# Substitutions in an antibody Fv designed against a rubrerythrin domain

The starting design is an antibody Fv directed at a rubrerythrin diiron-binding domain-containing protein from Chloroflexota. All structures and binding effects described here are predicted by computation rather than measured.

Target sequence: MSIIFSGSELLEVALGIERNGAAFYQALAEKTKNNSARAIYEHLAAEEVKHLKTFQGMLDAVANYQPPEGYAEEYRLYLKSLVDSSVFTDVASARQIAARVSSEVEALDIGIQAEKDSILFYTEMKNLVKPADHQVILTIINQERDHLNQLSQLKKQCPKLGNPLKLEESER

Starting design: VH: QVQLVQSGGGVVQPGRSLKLSCLASGYSTTFYDMNWVKQRPGRGLEWIGRIDLSKGDTHYNQDFKDRFTISRDKSKNTLYLQMNSLRPEDTAVYYCAREFYLEPEDWGQGTLVTVSS VL: DIQMTQSPSTLSASVGDRVTITCKASENISIKLSWYQQKPGKAPKLLIYGAKSLDTGVPSRFSGSGSGTDFTLTISSLQPDDFATYYCGQGSNNRFTFGQGTKVEVK

Computed backbone of the complex, before any changes:
């Protein structure tokens, strides 16, 4: 199989990354019984959906996008390795992983890895998209960095929270 | 788990108006686009339009833009379809659907609207 | 403004048959195609997104393929639960367009 990352293929990968992340965080938000953790997961899922719309718009407009030739072969192998080593392979896998987690720490560790996966891929992808899209990609990278920070802070609070994934929903 | 519960349908005379409701429950509904879809008896699916529940931005199929308006009430997690100047060809089941993966994924149960004299 | 044309409009099949439904877009939509299943009196159910990715809980006998303008839904071995109407859909340019549907009937 040849490794080809045209502009449209890069954006198709980005769409997949965002779909998978959104599905993971949505599933965590539905599962957790801690209102503070739920709010964070809902925010993260909504941010991933915003990124989906952004990448969709880029894919709609990508008629003549071409990555730099000088990095094509070796760099494409590296990009494929990043994609193949991602924690999520599709939406069903992401939802299943979320359903299987047994603790908040486990959930947060998986989320942290997913944010790292996206940061790595988008950092490389920025070098390959057309210059008009660089600032938009950089904005998304910075938002993923903020997500990593938010998850890391919540993880540090886990001993104080007990097991937030087991808290009962409020009854009214 | 997201649930979409629809209401507001019924029998109405031509020329009248009707407002359909779609009540969303779940933690992700306020951040996603919502869609309305029409299906005439024995016919296919027809997309009416979408609304961003956060910003209120709307996009419509041009066939509906003049008579149908999509709106929401964020405080009630409710999506609305206002249908004006109803015609017999508006007789259909109307679905609301949450868009998550750029495609409608979670669907309401459908609301029947019958326009007859 | 993108039109989606499905074929066939109706298909008669028996349990165990391999079923193939096609969908053509009037312009290139990349992989932005989804497939839906609808049974009488029920809401549509998403089967496939991104041309080939199965939604959660969809049986592996369903598969999607294609990119650009030509797309295919395949049911490898039809089951009794699969008699239904199938729609393709696309969501480019902030609009959504359904195909006209393919009814899969008992032979």
């Amino acid at each position: 199989m040849s490794i080809i990352f045209s502009g449209s293929e890069l954006l198709e990968v980005a769409l997949g990354i965002e779909r998978n992340g959104a599905a993971f965080y949505q599933a965590l938000a539905e599962k957790t019984k801690n209102n503070s953790a739920r709010a964070i997961y809902e925010h993260l899922a909504a941010e991933e959906v915003k990124h989906l719309k952004t990448f969709q718009g880029m894919l709609d407009a990508v008629a003549n996008y071409q990555p730099p030739e000088g990095y094509a072969e070796e760099y494409r192998l590296y990009l494929k390795s990043l994609v193949d080593s991602s924690v999520f392979t599709d939406v069903a896998s992401a939802r299943q992983i979320a359903a299987r987690v047994s603790s908040e720490v486990e959930a947060l560790d998986i989320g942290i890895q997913a944010e790292k996966d996206s940061i790595l891929f988008y950092t490389e992808m920025k070098n390959l998209v057309k210059p008009a899209d660089h600032q938009v990609i950089l904005t998304i990278i910075n938002q993923e960095r903020d997500h990593l920070n938010q998850l890391s802070q919540l993880k540090k609070q886990c001993p104080k929270l007990g097991n937030p994934l087991k808290l009962e929903e409020s009854e009214r | 788990q997201v649930q979409l519960v629809q209401s507001g349908g019924g029998v109405v005379q031509p020329g009248r108006s009707l407002k359909l409701s779609c009540l969303a429950s779940g933690y992700s509904t306020t951040f996603y686009d919502m869609n309305w879809v029409k299906q005439r008896p024995g016919r296919g699916l027809e997309w009416i339009g979408r609304i961003d529940l956060s910003k209120g931005d709307t996009h419509y199929n041009q066939d509906f833009k003049d008579r149908f308006t999509i709106s929401r009430d964020k405080s009630k997690n409710t999506l609305y379809l206002q249908m004006n100047s109803l015609r017999p060809e508006d007789t259909a089941v109307y679905y609301c659907a949450r868009e998550f993966y750029l495609e409608p994924e979670d669907w309401g149960q459908g609301t029947l609207v019958t326009v007859s004299s | 403004d993108i039109q989606m044309t499905q074929s066939p409009s109706t298909l008669s099949a028996s349990v165990g048959d391999r079923v193939t439904i096609t969908c053509k877009a009037s312009e290139n939509i990349s992989i932005k195609l989804s497939w839906y299943q609808q049974k009488p009196g029920k809401a549509p159910k998403l089967l496939i997104y991104g041309a080939k990715s199965l939604d959660t809980g969809v049986p592996s006998r369903f598969s999607g393929s294609g990119s650009g303008t030509d797309f295919t839904l395949t049911i490898s071995s039809l089951q009794p639960d699969d008699f239904a109407t199938y729609y393709c859909g696309q969501g480019s340019n902030n609009r959504f367009t359904f195909g006209q549907g393919t009814k899969v009937e008992v032979k």

Residues are numbered sequentially along each chain, not by an antibody scheme. The Fv sits on a mostly helical surface, with heavy Phe100, Tyr101 and Leu102 of CDR-H3 at the centre. Around them, heavy Asp33 and Asp52 pair with target Lys53, heavy Glu103 with target Arg19, and heavy Glu105 and light Asp55 with target Arg95. CDR-L1 lies across target Glu12, Gln56, Leu59 and Asp60.

## Light Lys32Ser

Light Lys32Ser improves predicted binding. The CDR-L1 lysine rests against target Gln56 and Leu59 and forms a salt bridge with Asp60, whereas serine hydrogen-bonds to Gln56. A short polar group may fit here more easily than a long charged one. This mutant becomes the current lead.

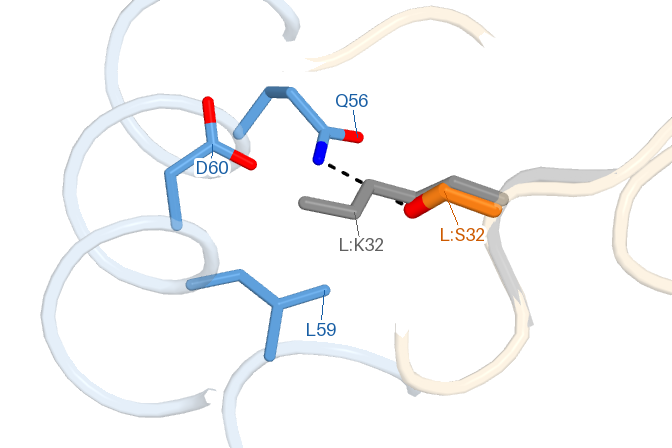
Light Lys32Ser, with the old side chain gray, the new one orange, and target Gln56, Leu59 and Asp60 blue. Only one of the repeated predictions is pictured each time, with dashes for its possible hydrogen bonds; the description keeps to bonds found in a majority of the models.

## Light Ser32Gly

With light Ser32Gly, predicted affinity decreases sharply. The mutant cannot be placed reliably on the target. Glycine lacks the hydroxyl that bonds to target Gln56 and may also loosen the loop, so serine stays.

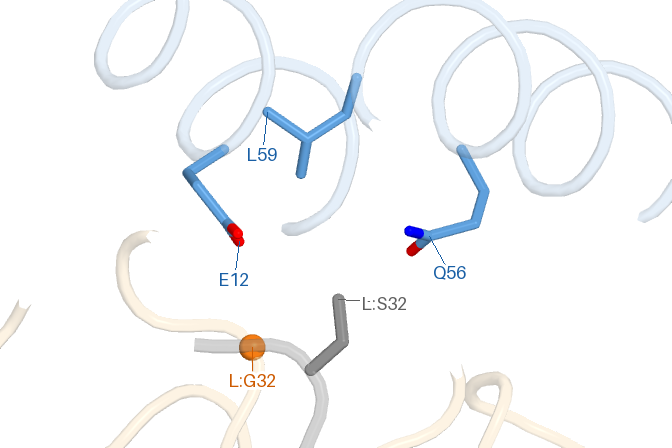
Light Ser32Gly near target Glu12, Gln56 and Leu59.

## Heavy Arg50Pro

Heavy Arg50Pro is predicted to be harmful and is not kept. Neither residue at this CDR-H2 position touches the target consistently, so contacts do not explain the loss. Proline may strain the local backbone.

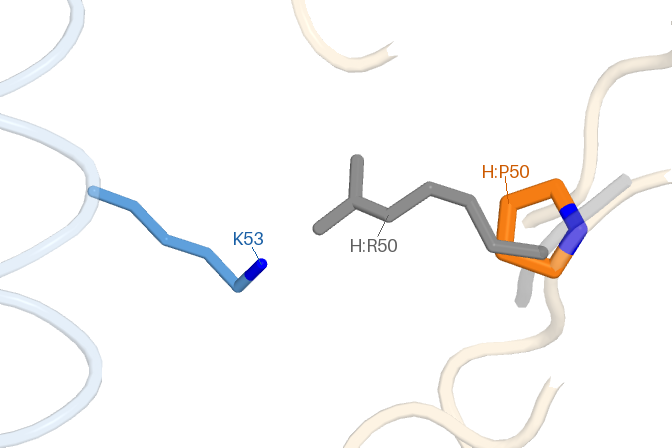
Heavy Arg50Pro with target Lys53.

## Light Ile31Trp

Light Ile31Trp gives a large predicted loss. The CDR-L1 isoleucine lies against target Glu12, while the mutant has no dependable binding geometry. The indole may be too bulky for this space, and isoleucine is retained.

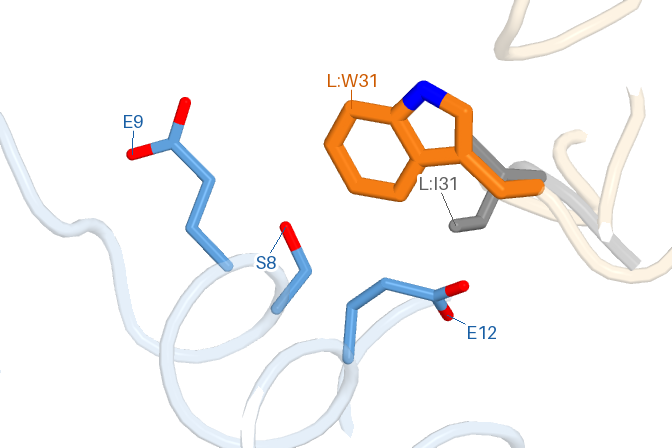
Light Ile31Trp near target Ser8, Glu9 and Glu12.

## Heavy Glu103Met

Predicted binding is greatly reduced by heavy Glu103Met, which is discarded. Neutral methionine cannot replace the salt bridge to target Arg19, and heavy Tyr101 also loses its backbone hydrogen bond to that arginine. New packing of heavy Tyr32 against target Gln26 evidently does not compensate.

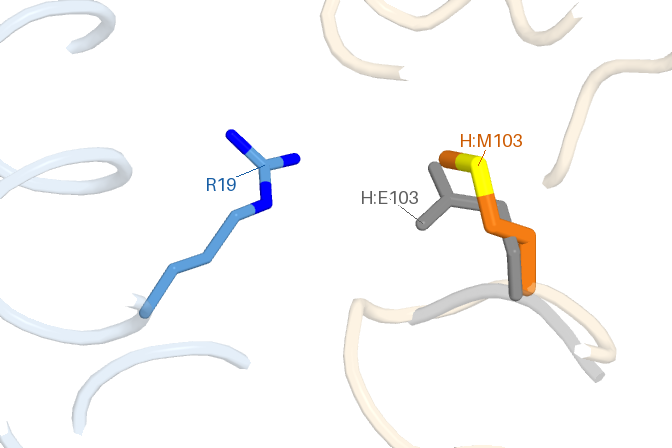
Heavy Glu103Met with target Arg19.

## Light Thr56Leu

Light Thr56Leu is predicted to be very harmful. The CDR-L2 threonine hydrogen-bonds to target Arg95, but leucine only grazes target Ala92 and Arg95. The hydroxyl appears more useful than extra hydrophobic surface, and threonine stays.

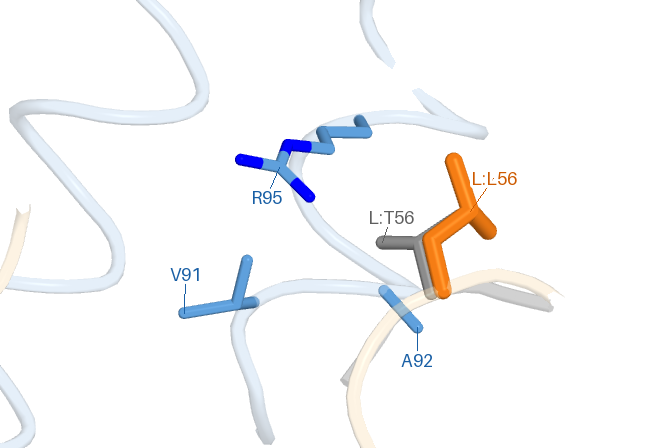
Light Thr56Leu near target Val91, Ala92 and Arg95.

## Heavy Arg50Glu and Ser54Gly

Together, heavy Arg50Glu and Ser54Gly greatly reduce predicted binding and are dropped. Neither original CDR-H2 residue has a stable target contact, yet the mutant finds no reliable placement. The contacts offer no explanation, and the two effects cannot be separated.

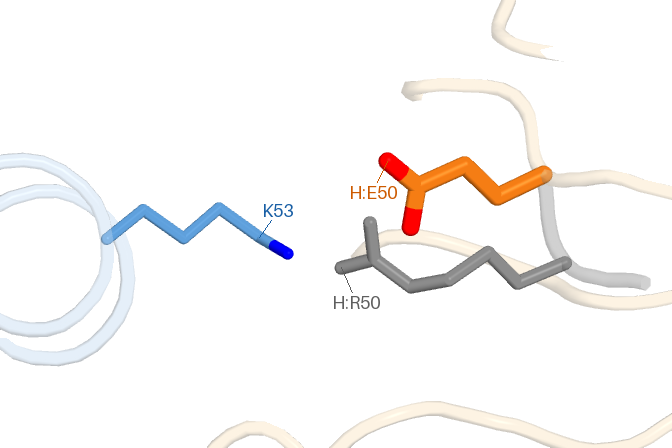
Heavy Arg50Glu with target Lys53.

## Heavy Tyr27His and Arg50Gln

Heavy Tyr27His with Arg50Gln brings a large predicted loss. In the current lead, the CDR-H1 tyrosine lies against target Ala29, Glu30 and Arg38, while heavy Arg50 makes no lasting contact. The mutant's position is uncertain. A smaller ring may pack less well, but either substitution could be responsible, and neither is kept.

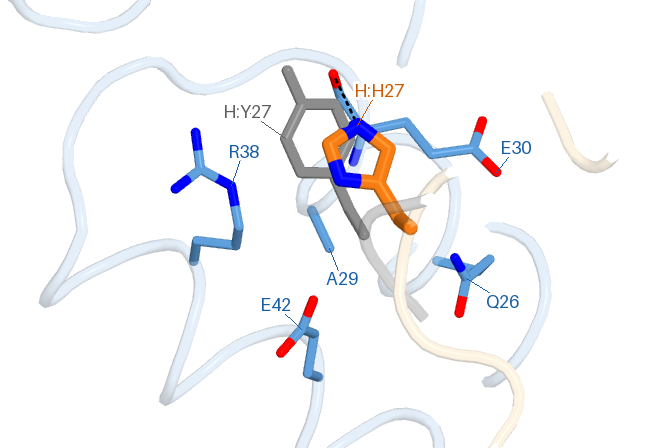
Heavy Tyr27His near target Gln26, Ala29, Glu30, Arg38 and Glu42.

## Heavy Asp52Trp and light Ser30Asn

Predicted affinity decreases steeply when heavy Asp52Trp is combined with light Ser30Asn. The aspartate pairs with target Lys53, and the serine hydrogen-bonds to target Glu12 and touches Leu59. The mutant has no trustworthy pose and is set aside. Exchanging a small acid for a bulky ring is a plausible cause, though it is not tested alone.

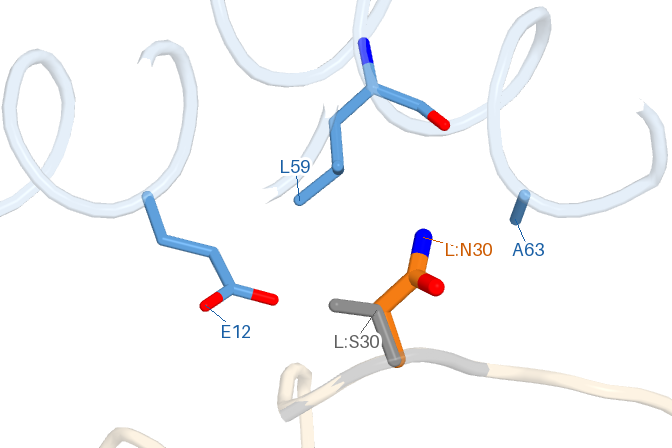
Light Ser30Asn, with the mutant laid onto the earlier design's pose, near target Glu12, Leu59 and Ala63.

## Light Ser30Lys

Light Ser30Lys yields a predicted gain and enters the current lead. Lysine gives up the hydrogen bond to target Glu12 but bonds to the backbone of target Leu59, Asp60 and Val62, and lies along Leu59 and Val62. Its length probably lets the amine reach exposed carbonyls where the helix ends. Meanwhile, heavy Leu102 loses its packing against target Lys53.

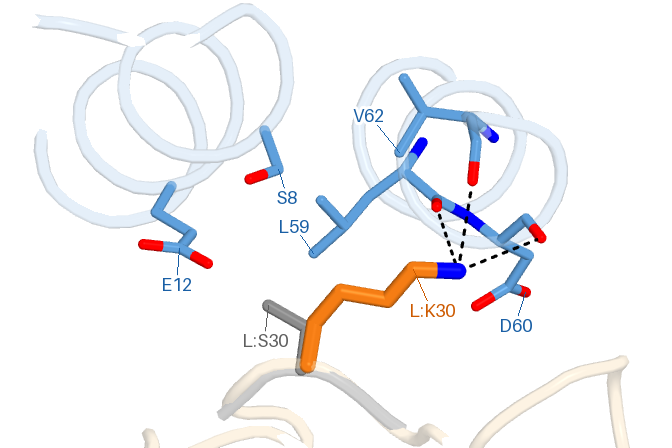
Light Ser30Lys near target Ser8, Glu12, Leu59, Asp60 and Val62.

## Heavy Tyr101Phe

Heavy Tyr101Phe leaves predicted binding essentially unchanged. Phenylalanine preserves the backbone hydrogen bond to target Arg19 and the packing against target Arg19, Ala23, Val91 and Arg95. The hydrogen bond to Arg95 disappears, suggesting that the hydroxyl adds little. The current lead keeps tyrosine.

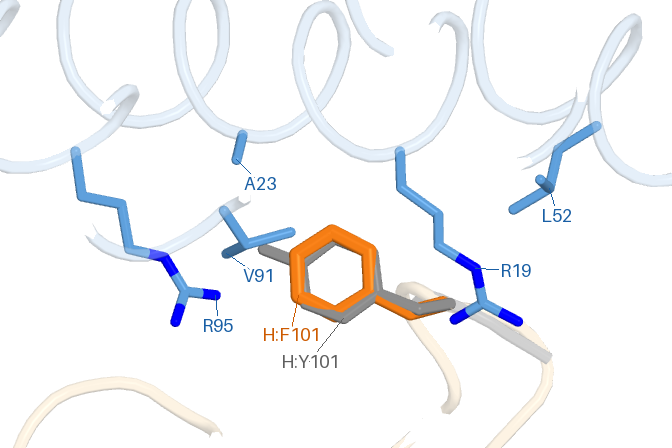
Heavy Tyr101Phe among target Arg19, Ala23, Leu52, Val91 and Arg95.

## Heavy Phe100Leu and Tyr101Phe

Predicted affinity increases with heavy Phe100Leu plus Tyr101Phe, and both are carried forward. Heavy Phe100 covers target Ala22, Ala23 and Gln26, whereas leucine only brushes the surface. Heavy Phe101 now reaches target Ala22 and Leu52 as well as Arg19, Ala23 and Val91, without the tyrosine's hydrogen bonds. Heavy Glu99 gains a salt bridge to target Lys53, although the like charge of heavy Arg50 also comes close.

Because Tyr101Phe alone is neutral, the gain appears to need the leucine, perhaps to make room for the neighbouring ring.

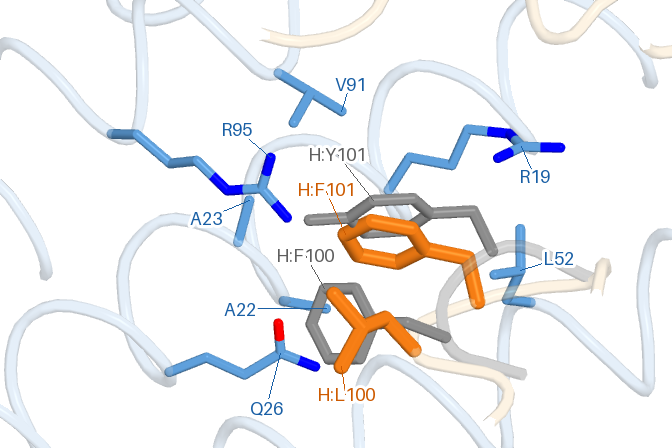
Heavy Phe100Leu and Tyr101Phe among target Arg19, Ala22, Ala23, Gln26, Leu52, Val91 and Arg95.

## Heavy Asp33Asn

Heavy Asp33Asn causes a large predicted loss and is rejected. The CDR-H1 salt bridge to target Lys53 vanishes, asparagine finds no regular partner, and the Fv adopts a different pose. Since the two side chains are similar in size, charge is probably what matters.

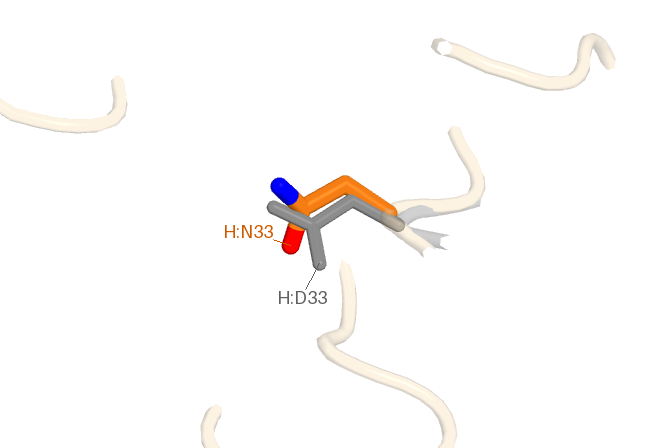
Heavy Asp33Asn, with the old binder laid onto the new pose and no target residue close enough to be drawn.

## Heavy Leu102Ala and Glu105Asp

The combination of heavy Leu102Ala and Glu105Asp is predicted to be very harmful. Leucine fits among target Arg19, Leu52, Lys53 and Gln56, while alanine scarcely reaches Leu52. The shorter acid loses the salt bridge to target Arg95. Target Lys53 also switches from heavy Glu99 to Asp52, and heavy Phe101 leaves target Ala22. Lost reach at either position could account for the result, and neither substitution is kept.

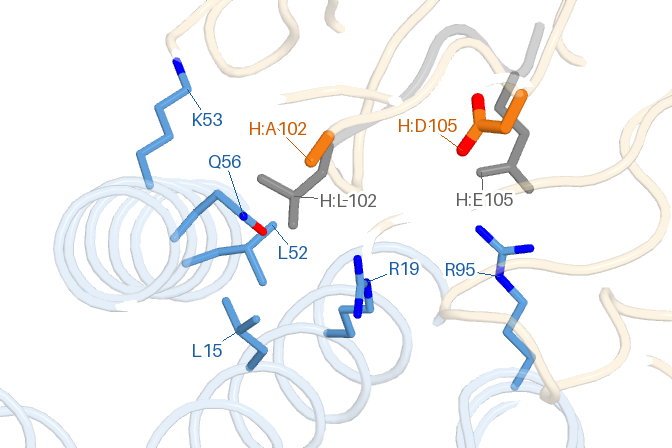
Heavy Leu102Ala and Glu105Asp near target Leu15, Arg19, Leu52, Lys53, Gln56 and Arg95.

## Heavy Phe101Tyr and Glu103Met

Heavy Phe101Tyr with Glu103Met reduces predicted binding, so the current lead stands. Tyrosine recovers its hydrogen bonds to target Arg19 and Arg95, but methionine trades the Arg19 salt bridge for a glancing contact. Target Lys53 again moves from heavy Glu99 to Asp52. The loss agrees with the earlier Glu103Met mutant, although tyrosine's share is unknown.

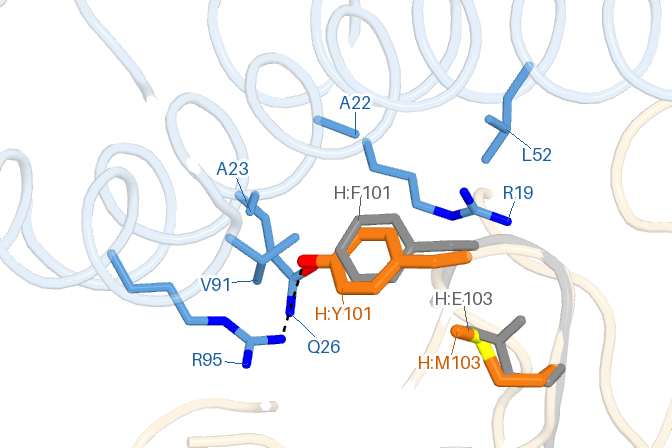
Heavy Phe101Tyr and Glu103Met among target Arg19, Ala22, Ala23, Gln26, Leu52, Val91 and Arg95.

## Light Lys30Asn

Light Lys30Asn is predicted to be harmless, but offers no clear gain, and lysine stays. Asparagine still touches target Leu59 while losing the bonds to the Leu59 and Val62 backbone, so those bonds alone may not explain lysine's advantage over serine. This tolerance also points toward heavy Asp52Trp as the cause of the earlier paired loss, though the background differs.

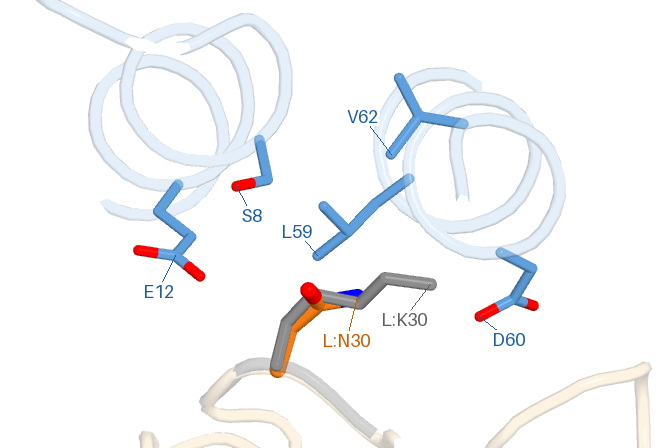
Light Lys30Asn near target Ser8, Glu12, Leu59, Asp60 and Val62.

## Light Tyr49Asp

With light Tyr49Asp, predicted affinity decreases greatly. This framework tyrosine lies against target Arg19 and Val91 and hydrogen-bonds to the Val91 backbone. Aspartate hardly reaches Arg19, heavy Glu103 loses its salt bridge to that arginine, and target Lys53 exchanges heavy Glu99 for Asp52. A nearby negative charge apparently cannot replace the ring's shape and reach, and tyrosine is retained.

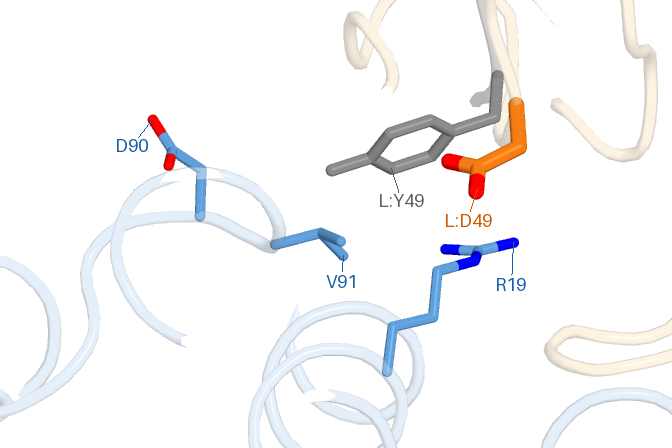
Light Tyr49Asp near target Arg19, Asp90 and Val91.

## The resulting design and what the target favors

The best design carries light Ser30Lys and Lys32Ser with heavy Phe100Leu and Tyr101Phe. Its predicted binding is greatly improved over the start, and its interface is modelled with confidence.

Final design: VH: QVQLVQSGGGVVQPGRSLKLSCLASGYSTTFYDMNWVKQRPGRGLEWIGRIDLSKGDTHYNQDFKDRFTISRDKSKNTLYLQMNSLRPEDTAVYYCARELFLEPEDWGQGTLVTVSS VL: DIQMTQSPSTLSASVGDRVTITCKASENIKISLSWYQQKPGKAPKLLIYGAKSLDTGVPSRFSGSGSGTDFTLTISSLQPDDFATYYCGQGSNNRFTFGQGTKVEVK

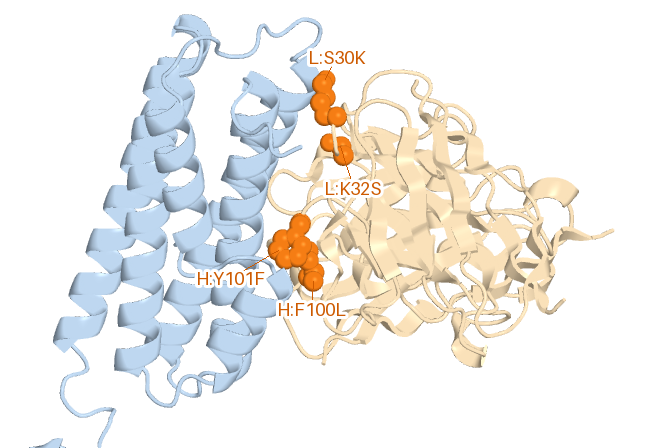
The whole final complex, with the target pale blue, the binder pale orange, and side chains that differ from the start as orange spheres.

The predictions favor a hydrophobic centre surrounded by acids that meet the target's basic residues. Heavy Phe101 and Leu102 supply the central packing, with leucine preferred to phenylalanine beside them at heavy position 100, and light Tyr49 covers target Arg19 and Val91. Heavy Asp33 and Glu99 pair with target Lys53, heavy Glu103 with target Arg19, and heavy Glu105 and light Asp55 with target Arg95. Small hydroxyl-bearing side chains suit light positions 32 and 56, while light position 30 accepts lysine or asparagine.

The predictions disfavor neutralizing heavy Asp33 or Glu103, removing those small hydroxyls, replacing light Tyr49 with a short acid, and shortening heavy Leu102 and Glu105 together. They also argue against a bulky ring at light position 31 and for caution in CDR-H2, where every mutant tried brings a predicted loss.